Reshaping an antibody interface against YqfC

An arginine stood on one strand of the site, flanked by hydrophobic residues, with a glutamate nearby. It belonged to our target, the sporulation protein YqfC from Hydrogenibacillus. Every structure and binding change that follows was predicted by computation, and none was observed experimentally.

The target sequence: MRRLRRWFEAGVRVAELPPDVVLDVPRVTAIGTVHLYLENHRGLEAFSATEIRFRTATGRLAVRGEELVLRALDPSEALVEGRIRSVDWDRSE

The starting antibody Fv, numbered sequentially along each chain: VH: EVQLQQSGPELVKPGASVKISCKTSGYTFTDYYMYWVKQSLGKSLEWIGGNYPGIDFTTYKQFFKGKATLTVDKSSSTAYMELRSLTSEDSAVYYCARSGLYIKYAMDFWGQGTSVTVSS VL: DIVMTQSQKFMSTSVGDRVSVTCKSSQNVNNYLAWYQQKPGQSPKALIYSASNRFSGVPDHFTGSGSGTDFTLTISNVQSADLAEYFCQQSGISPETFGGGTKLEIK

Folding the sequences together gives this model.
């Protein structure tokens, strides 16, 4: 993990690492109801004005709403913008 | 009333860096995205990336990571693009352009453009 | 990245004619499509947003249509002032991408 190298170069011990760094799980930051920042996704699966869905280590993550767009899409990070109504976690079975 | 005023033309040597400014007025700087667009001779337009000052967000087209650095100064309502390690391929006109939320208004206002010429 | 294709690079027309500039995306972009006009020596000017809505101050002889993957800018009753290059652009999925442009020439 690229973030693990940076943390260890700063002298951070394993016990001090955030769980999402160690487990590589998706991390969602909601900024109001307009922006949702997603980390540790494994790719875009579906895109529409009402649903944007990502693959993650723990299953699918779906952002649902209206007028949804992707203002940023990197290999493991994304910024969703729009009238966000829900974030739904569709776990792998 | 909305204005995006860019800094003047740049003539530079290969390997140098330039920093282009885009000073804005007539709107709330933090309510809009500020994008940068490259237009090479032969007239294609290429989105570089941008900032959303309202949440301190920055994004780049992958090709421009390492070439461009995009920053803002909220106190002066000014956006900046720095281009490093310039080559002749970087010779172009560069525009700043604002974009509204939900991409309804796409790039509704553009700066006048800044010509960058990299002489060999 | 989504590829935006404007298959006609050059179009010749006469004042008073009707012309259609086409744009095709490599995948569905819903209605997240804009059109820009660029006159020689000037910066681009926004004409159409959301595929079909004119920006304030844009003459009503510019009409945008289409959705999904196929889009058209129609210029009815062409004027000499419409001599320009026209670009489509999608803004639904980053990175935002432009068509290659269509230069409209007046005979």
């Amino acid at each position: 993990m690229r973030r693990l190298r940076r943390w260890f170069e700063a002298g951070v011990r394993v016990a001090e690492l955030p769980p999402d760094v160690v487990l590589d799980v998706p991390r969602v930051t909601a900024i109001g109801t307009v922006h949702l920042y997603l980390e540790n996704h494994r790719g875009l699966e579906a895109f529409s004005a009402t649903e944007i869905r990502f693959r993650t280590a723990t299953g699918r993550l779906a952002v649902r709403g209206e007028e949804l767009v992707l203002r940023a899409l990197d290999p493991s990070e994304a910024l969703v913008e729009g009238r966000i109504r829900s974030v739904d976690w569709d776990r792998s079975e | 009333e909305v204005q995006l005023q860019q800094s003047g033309p740049e003539l530079v040597k290969p390997g140098a860096s330039v920093k282009i400014s885009c000073k804005t007025s007539g709107y709330t700087f933090t309510d809009y995205y500020m994008y940068w667009v490259k237009q090479s001779l032969g007239k294609s337009l290429e989105w570089i990336g941008g900032n959303y000052p309202g949440i301190d967000f920055t994004t780049y087209k992958q090709f421009f990571k390492g070439k461009a650095t995009l920053t803002v100064d909220k106190s002066s309502s000014t956006a900046y693009m720095e281009l490093r390690s310039l080559t002749s391929e970087d010779s172009a006109v560069y525009y700043c352009a604002r974009s509204g939320l939900y991409i309804k208004y796409a790039m509704d206002f553009w700066g006048q453009g800044t010509s960058v010429t990299v002489s060999s | 990245d989504i590829v935006m294709t404007q298959s006609q690079k050059f179009m010749s027309t006469s004042v008073g004619d009707r012309v259609s500039v086409t744009c095709k995306s490599s995948q569905n972009v819903n209605n997240y499509l804009a059109w820009y006009q660029q006159k020689p020596g000037q910066s681009p000017k926004a004409l159409i947003y959301s595929a079909s809505n004119r920006f304030s101050g844009v003459p009503d002889h510019f009409t945008g249509s289409g959705s999904g993957t196929d889009f058209t800018l129609t210029i009815s009753n062409v004027q000499s002032a419409d001599l320009a290059e026209y670009f489509c652009q999608q803004s639904g999925i980053s990175p935002e991408t432009f068509g290659g442009g269509t230069k409209l020439e007046i005979k």

That arginine was target R71. Binder residues carry the label VH or VL here, and unlabelled residues are the target's.

We begin in CDR-L3, where VL G92 made a backbone-to-backbone hydrogen bond with L70. The mutant was VL G92→F, and the predicted verdict was a large loss. No reliable pose emerged, perhaps because a ring could not fit where the backbones met.

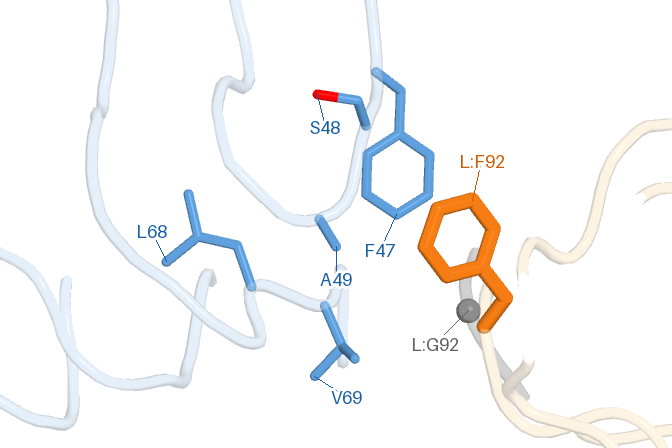
VL G92→F near target F47, L68 and V69, with the old residue gray, the new one orange and the target blue. Only one of the repeated predictions is pictured each time, with dashes for its possible hydrogen bonds; some don't hold up in repeat predictions, and the text doesn't count them.

Next the binder was modified through VH I55→N/VL Y32→R/VL G92→I. Besides the glycine, this replaced an isoleucine touching I31 and H35 and a tyrosine lying against F47, L68 and V69. Predicted affinity fell sharply, again without a dependable pose. Lost packing or crowding could have been responsible.

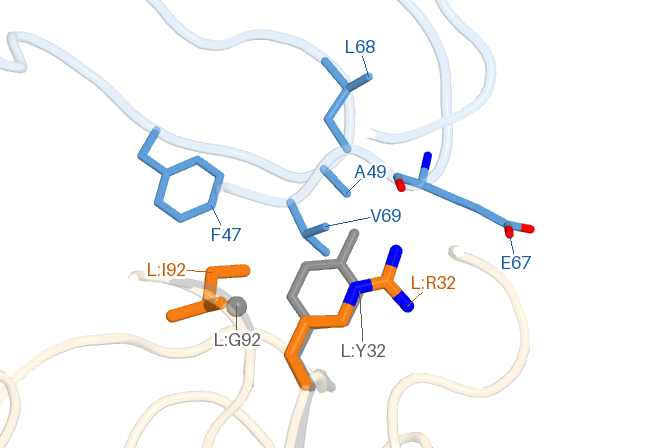
VL Y32→R/VL G92→I beside target F47, L68 and V69.

VH Y33→Q/VH I55→D changed the same isoleucine, plus a CDR-H1 tyrosine that hydrogen-bonded to H35 and E81 and rested on R71. The modelled hold was far looser. The binder could not be placed with confidence, possibly because two packing surfaces had gone. The starting design remained the current lead.

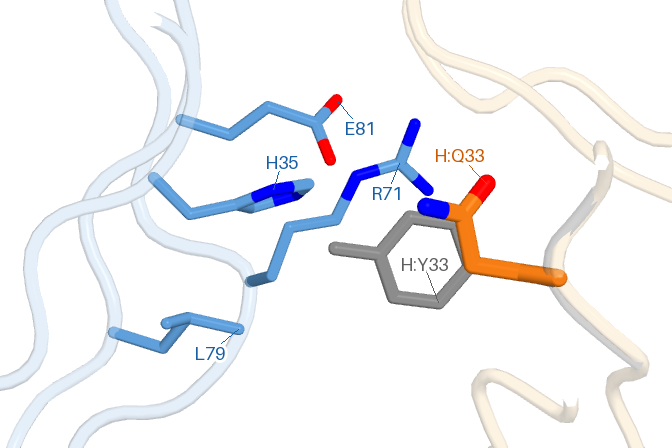
VH Y33→Q, laid onto the earlier pose, among target H35, R71, L79 and E81.

In CDR-H3, VH S99 hydrogen-bonded to R71. According to the model, VH S99→D likely enhanced binding. The hydrogen bond became a salt bridge, and a negative charge presumably suited the arginine better than a neutral hydroxyl had. This mutant became the current lead.

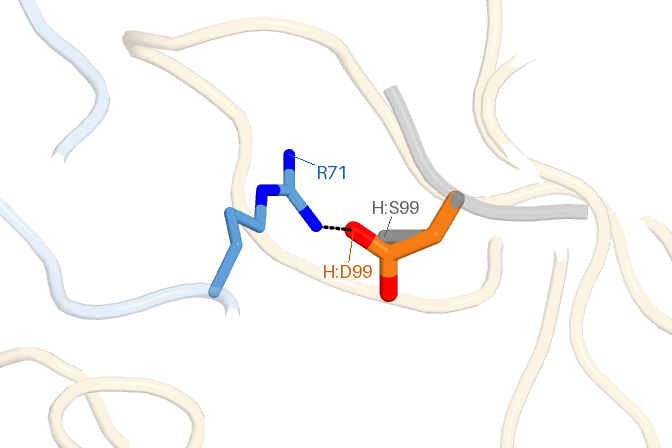
VH S99→D beside target R71.

Then came VH F57→G/VL Y32→W. The CDR-H2 phenylalanine had covered Y37, A72 and L79, while the CDR-L1 tyrosine spanned F47, A49 and E67 through V69. Computed affinity worsened greatly. Glycine made no lasting contact, and tryptophan kept a hydrogen bond to the L68 backbone but stopped packing against F47, A49 and L68. Hydrogen bonds to H35 and E81 vanished elsewhere. Uncovering two hydrophobic patches probably cost too much.

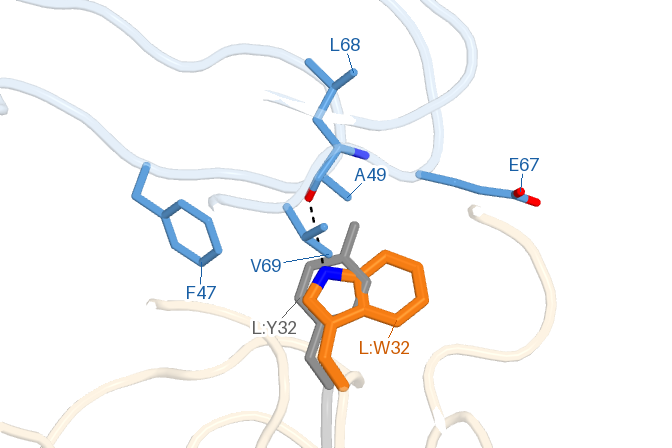
VL Y32→W with target F47, A49 and E67 through V69.

VH Y102→I/VH Y105→R replaced two CDR-H3 tyrosines, the first against V34, G82 and R83, the second against V69 and R71. For predicted binding, the pair was beneficial. Their hydrogen bonds, to E81 and E67 respectively, survived, and the isoleucine added packing on both glutamates. The arginine formed a salt bridge with E81, and together these gains apparently outweighed its closeness to the positive R71. Both substitutions were carried forward.

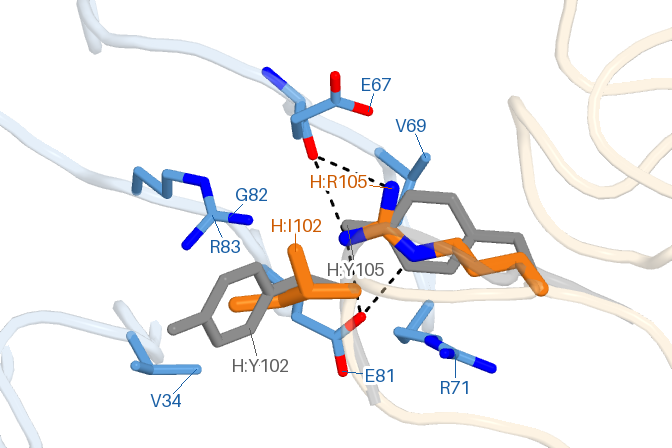
VH Y102→I/VH Y105→R among target V34, E67, R71, E81 and R83.

In VH I103→E/VL N30→Q/VL G92→A, the old isoleucine had only grazed R83, the asparagine had brushed F47 through A49, and the glycine had bonded to L70. The computed verdict was a gain. Glutamate formed a salt bridge with R83, glutamine reached the A49 backbone with a hydrogen bond, and alanine touched F47 while keeping the L70 bond. Any of these could have helped, although VH I102 lost its bond to E81. All three joined the current lead.

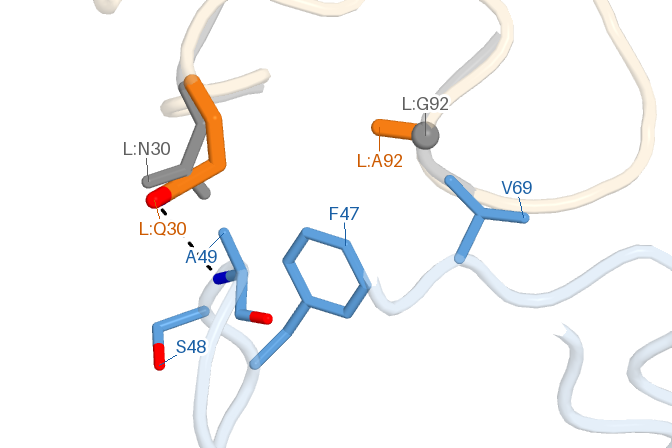
VL N30→Q/VL G92→A near target F47, S48, A49 and V69.

VL Y32→F/VL I93→T altered the tyrosine bonded to the L68 backbone and an isoleucine resting on F47 and L70. Predicted affinity dropped steeply. Phenylalanine, lacking the hydroxyl, lost that bond, and VL positions 32, 92 and 93 all let go of F47. VL S94 also parted from R71. The light chain's seating seemed to suffer, though neither substitution was tested alone.

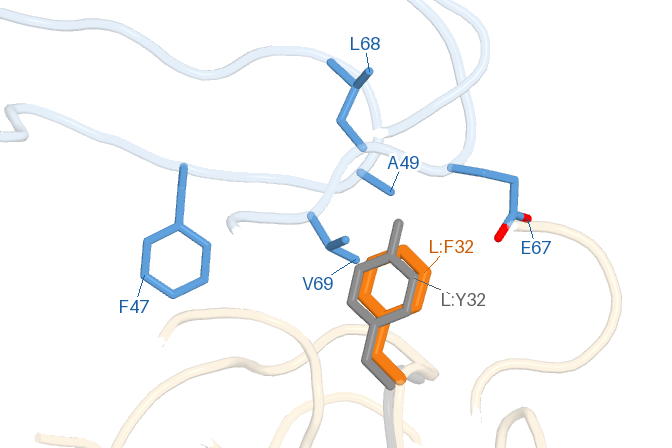
VL Y32→F with target F47, A49 and L68.

The next change was VH I102→G/VL Q30→L/VL A92→S. The isoleucine had touched V34, E67, G82 and R83, the glutamine S48 and A49, and the alanine F47. The modelled hold was looser. Serine preserved alanine's contacts, but glycine gave up the packing, leucine could not bond to A49, and the neighbouring salt bridge to R83 disappeared. Those losses plausibly added up.

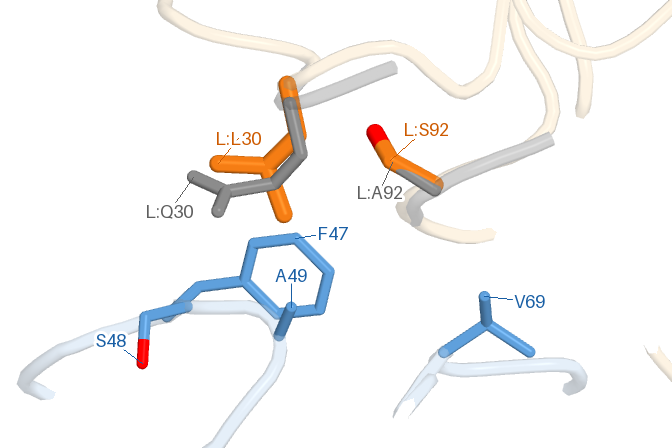
VL Q30→L/VL A92→S near target F47, S48 and A49.

Back in CDR-L3, VL S91 skimmed V69, while VL S94 bonded to the backbones of L70 and R71. By the model's account, VL S91→N/VL S94→Y likely diminished binding. Asparagine stayed just as peripheral. Tyrosine reached L73 but lost the R71 bond, and VL Q30 lost its bond to A49. The extra packing apparently did not compensate.

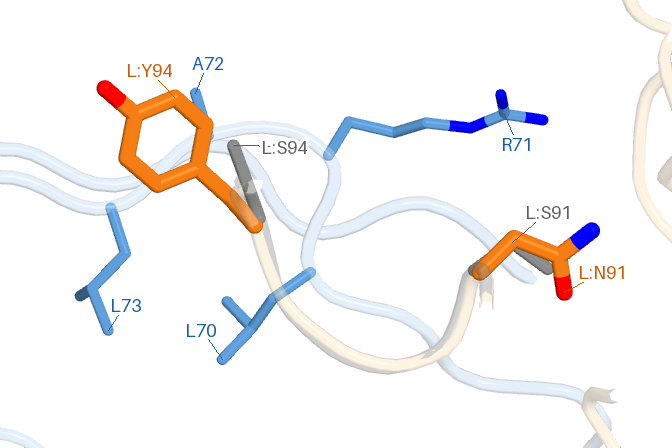
VL S91→N/VL S94→Y along target L70 through L73.

VH Y52→R/VH L101→I exchanged a tyrosine on H35 and a leucine on E81. Predicted affinity was roughly maintained, and the current lead stayed. Arginine scarcely reached H35, and isoleucine found no consistent partner, suggesting that the original contacts contributed little.

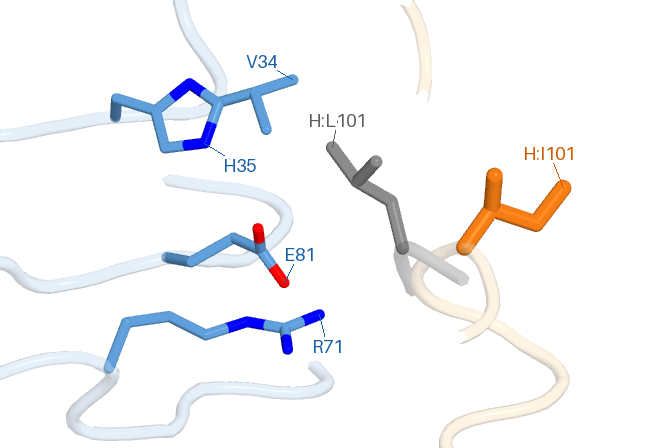
VH L101→I near target V34, H35, R71 and E81.

VH Y33→G/VH F57→Y/VL Q30→K involved the tyrosine on H35 and R71, the phenylalanine over Y37, A72 and L79, and the glutamine bonded to A49. For computed binding, it was strongly detrimental. The new tyrosine kept phenylalanine's contacts, whereas glycine and lysine held nothing steadily, and VH Y52 moved from H35 to R71 and L79. The two vacated positions were the likelier causes.

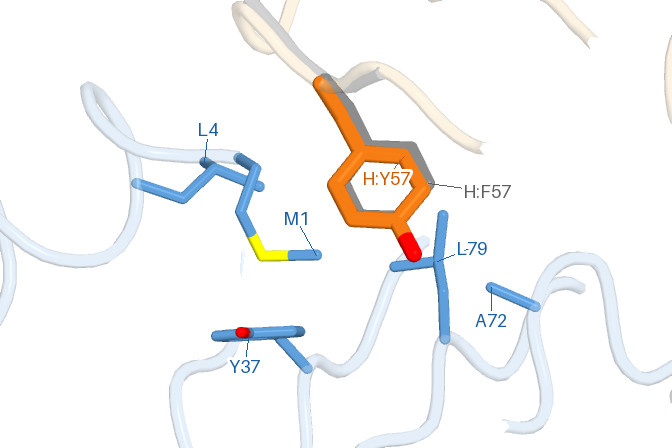
VH F57→Y with target Y37, A72 and L79.

Then we had VH T59→W/VH L101→N/VH R105→W. Threonine had lightly touched R71 and A72, leucine had leaned on E81, and arginine had paired with that glutamate's charge. The predicted verdict was a heavy loss. VH W59 gained packing and a bond to the R71 backbone, while asparagine only grazed R71. VH W105 offered E81 just a hydrogen bond, and a salt bridge between VL E96 and R71 also broke. Losing these charge pairs probably outweighed the added surface.

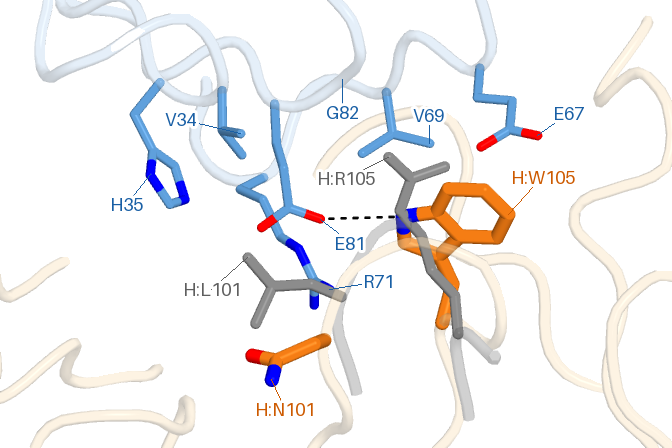
VH L101→N/VH R105→W among target E67, V69, R71 and E81.

VL S94→Y then appeared alone, replacing the serine bonded to L70 and R71. Predicted affinity fell. Tyrosine again kept the L70 bond, gained L73 and lost the bond to the R71 backbone. This substitution was therefore enough to cause a decline, most likely because serine's short reach put its hydroxyl where that backbone could use it.

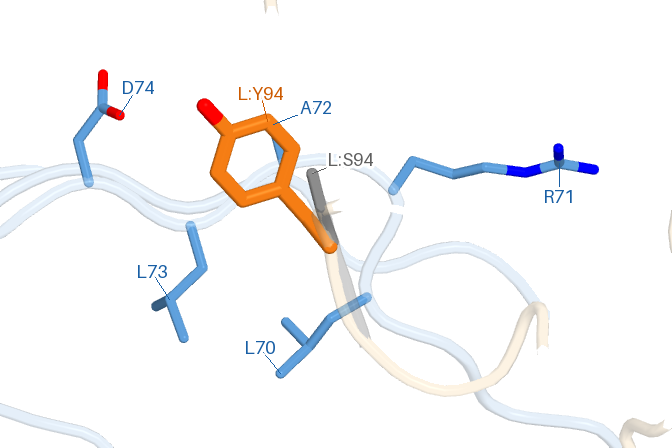
VL S94→Y along target L70 through D74.

With VH D99→L, the aspartate paired with R71 became a nonpolar residue of similar shape. The modelled grip was much looser. Leucine hardly met R71, and CDR-H2 lost packing on H35, Y37 and L79. The salt bridge may thus have helped position that loop as well.

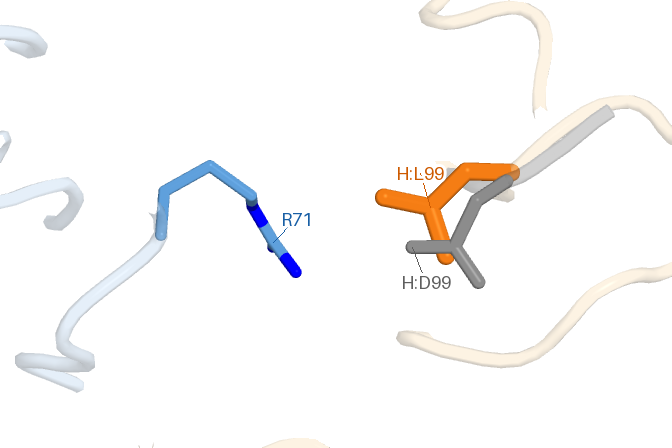
VH D99→L beside target R71.

VH Y52→L/VH F57→I replaced the CDR-H2 rings on H35 and on Y37, A72 and L79. Computed affinity was about the same, and the pair was not kept. Leucine still touched H35, while the new isoleucine retained only L79, which VH I55 released. The contacts did not explain why those losses cost so little.

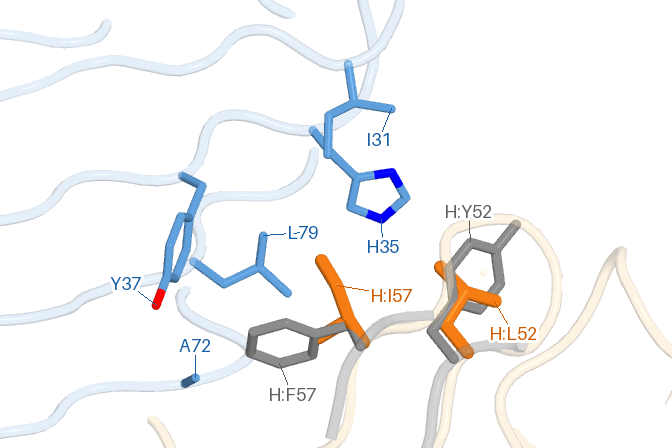
VH Y52→L/VH F57→I near target H35, Y37, A72 and L79.

The best design overall carried VH S99→D/VH Y102→I/VH I103→E/VH Y105→R/VL N30→Q/VL G92→A, and was predicted to bind far better than the start.

Its sequence: VH: EVQLQQSGPELVKPGASVKISCKTSGYTFTDYYMYWVKQSLGKSLEWIGGNYPGIDFTTYKQFFKGKATLTVDKSSSTAYMELRSLTSEDSAVYYCARDGLIEKRAMDFWGQGTSVTVSS VL: DIVMTQSQKFMSTSVGDRVSVTCKSSQNVQNYLAWYQQKPGQSPKALIYSASNRFSGVPDHFTGSGSGTDFTLTISNVQSADLAEYFCQQSAISPETFGGGTKLEIK

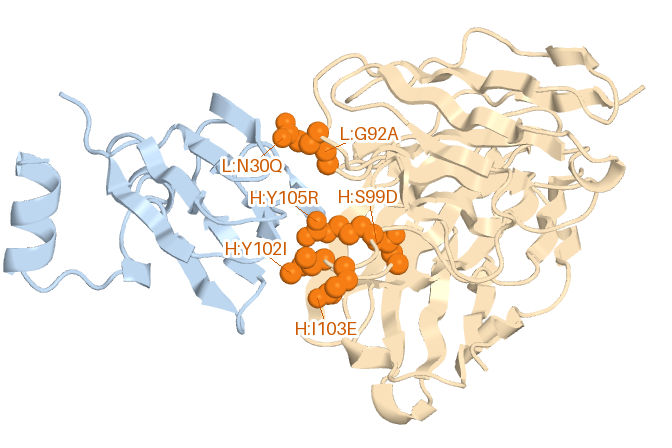
The whole final complex, with the target pale blue, the binder pale orange and the changed side chains as orange spheres.

So what did this target want? The predictions favored complementary charges in CDR-H3, most clearly aspartate at VH 99 facing R71, an arginine also held by VH Y33, VH Y35, VH G100 and VL E96. Glutamate at VH 103 for R83, arginine at VH 105 for E81 and isoleucine at VH 102 for packing were favored too, though only within combinations.

On the light chain, the predictions favored hydrogen bonds to the target's backbone, from glutamine at VL 30, tyrosine at VL 32 and serine at VL 94, along with a small residue at VL 92 and isoleucine at VL 93 beside F47. VH 52 was forgiving, and VH 57 accepted an aliphatic side chain in one pairing.

They disfavored large rings at VL 92 or VL 94 and leucine in place of the acid at VH 99. With less certainty about individual blame, they also disfavored stripping VH 33, VH 57 or VH 102 down to glycine.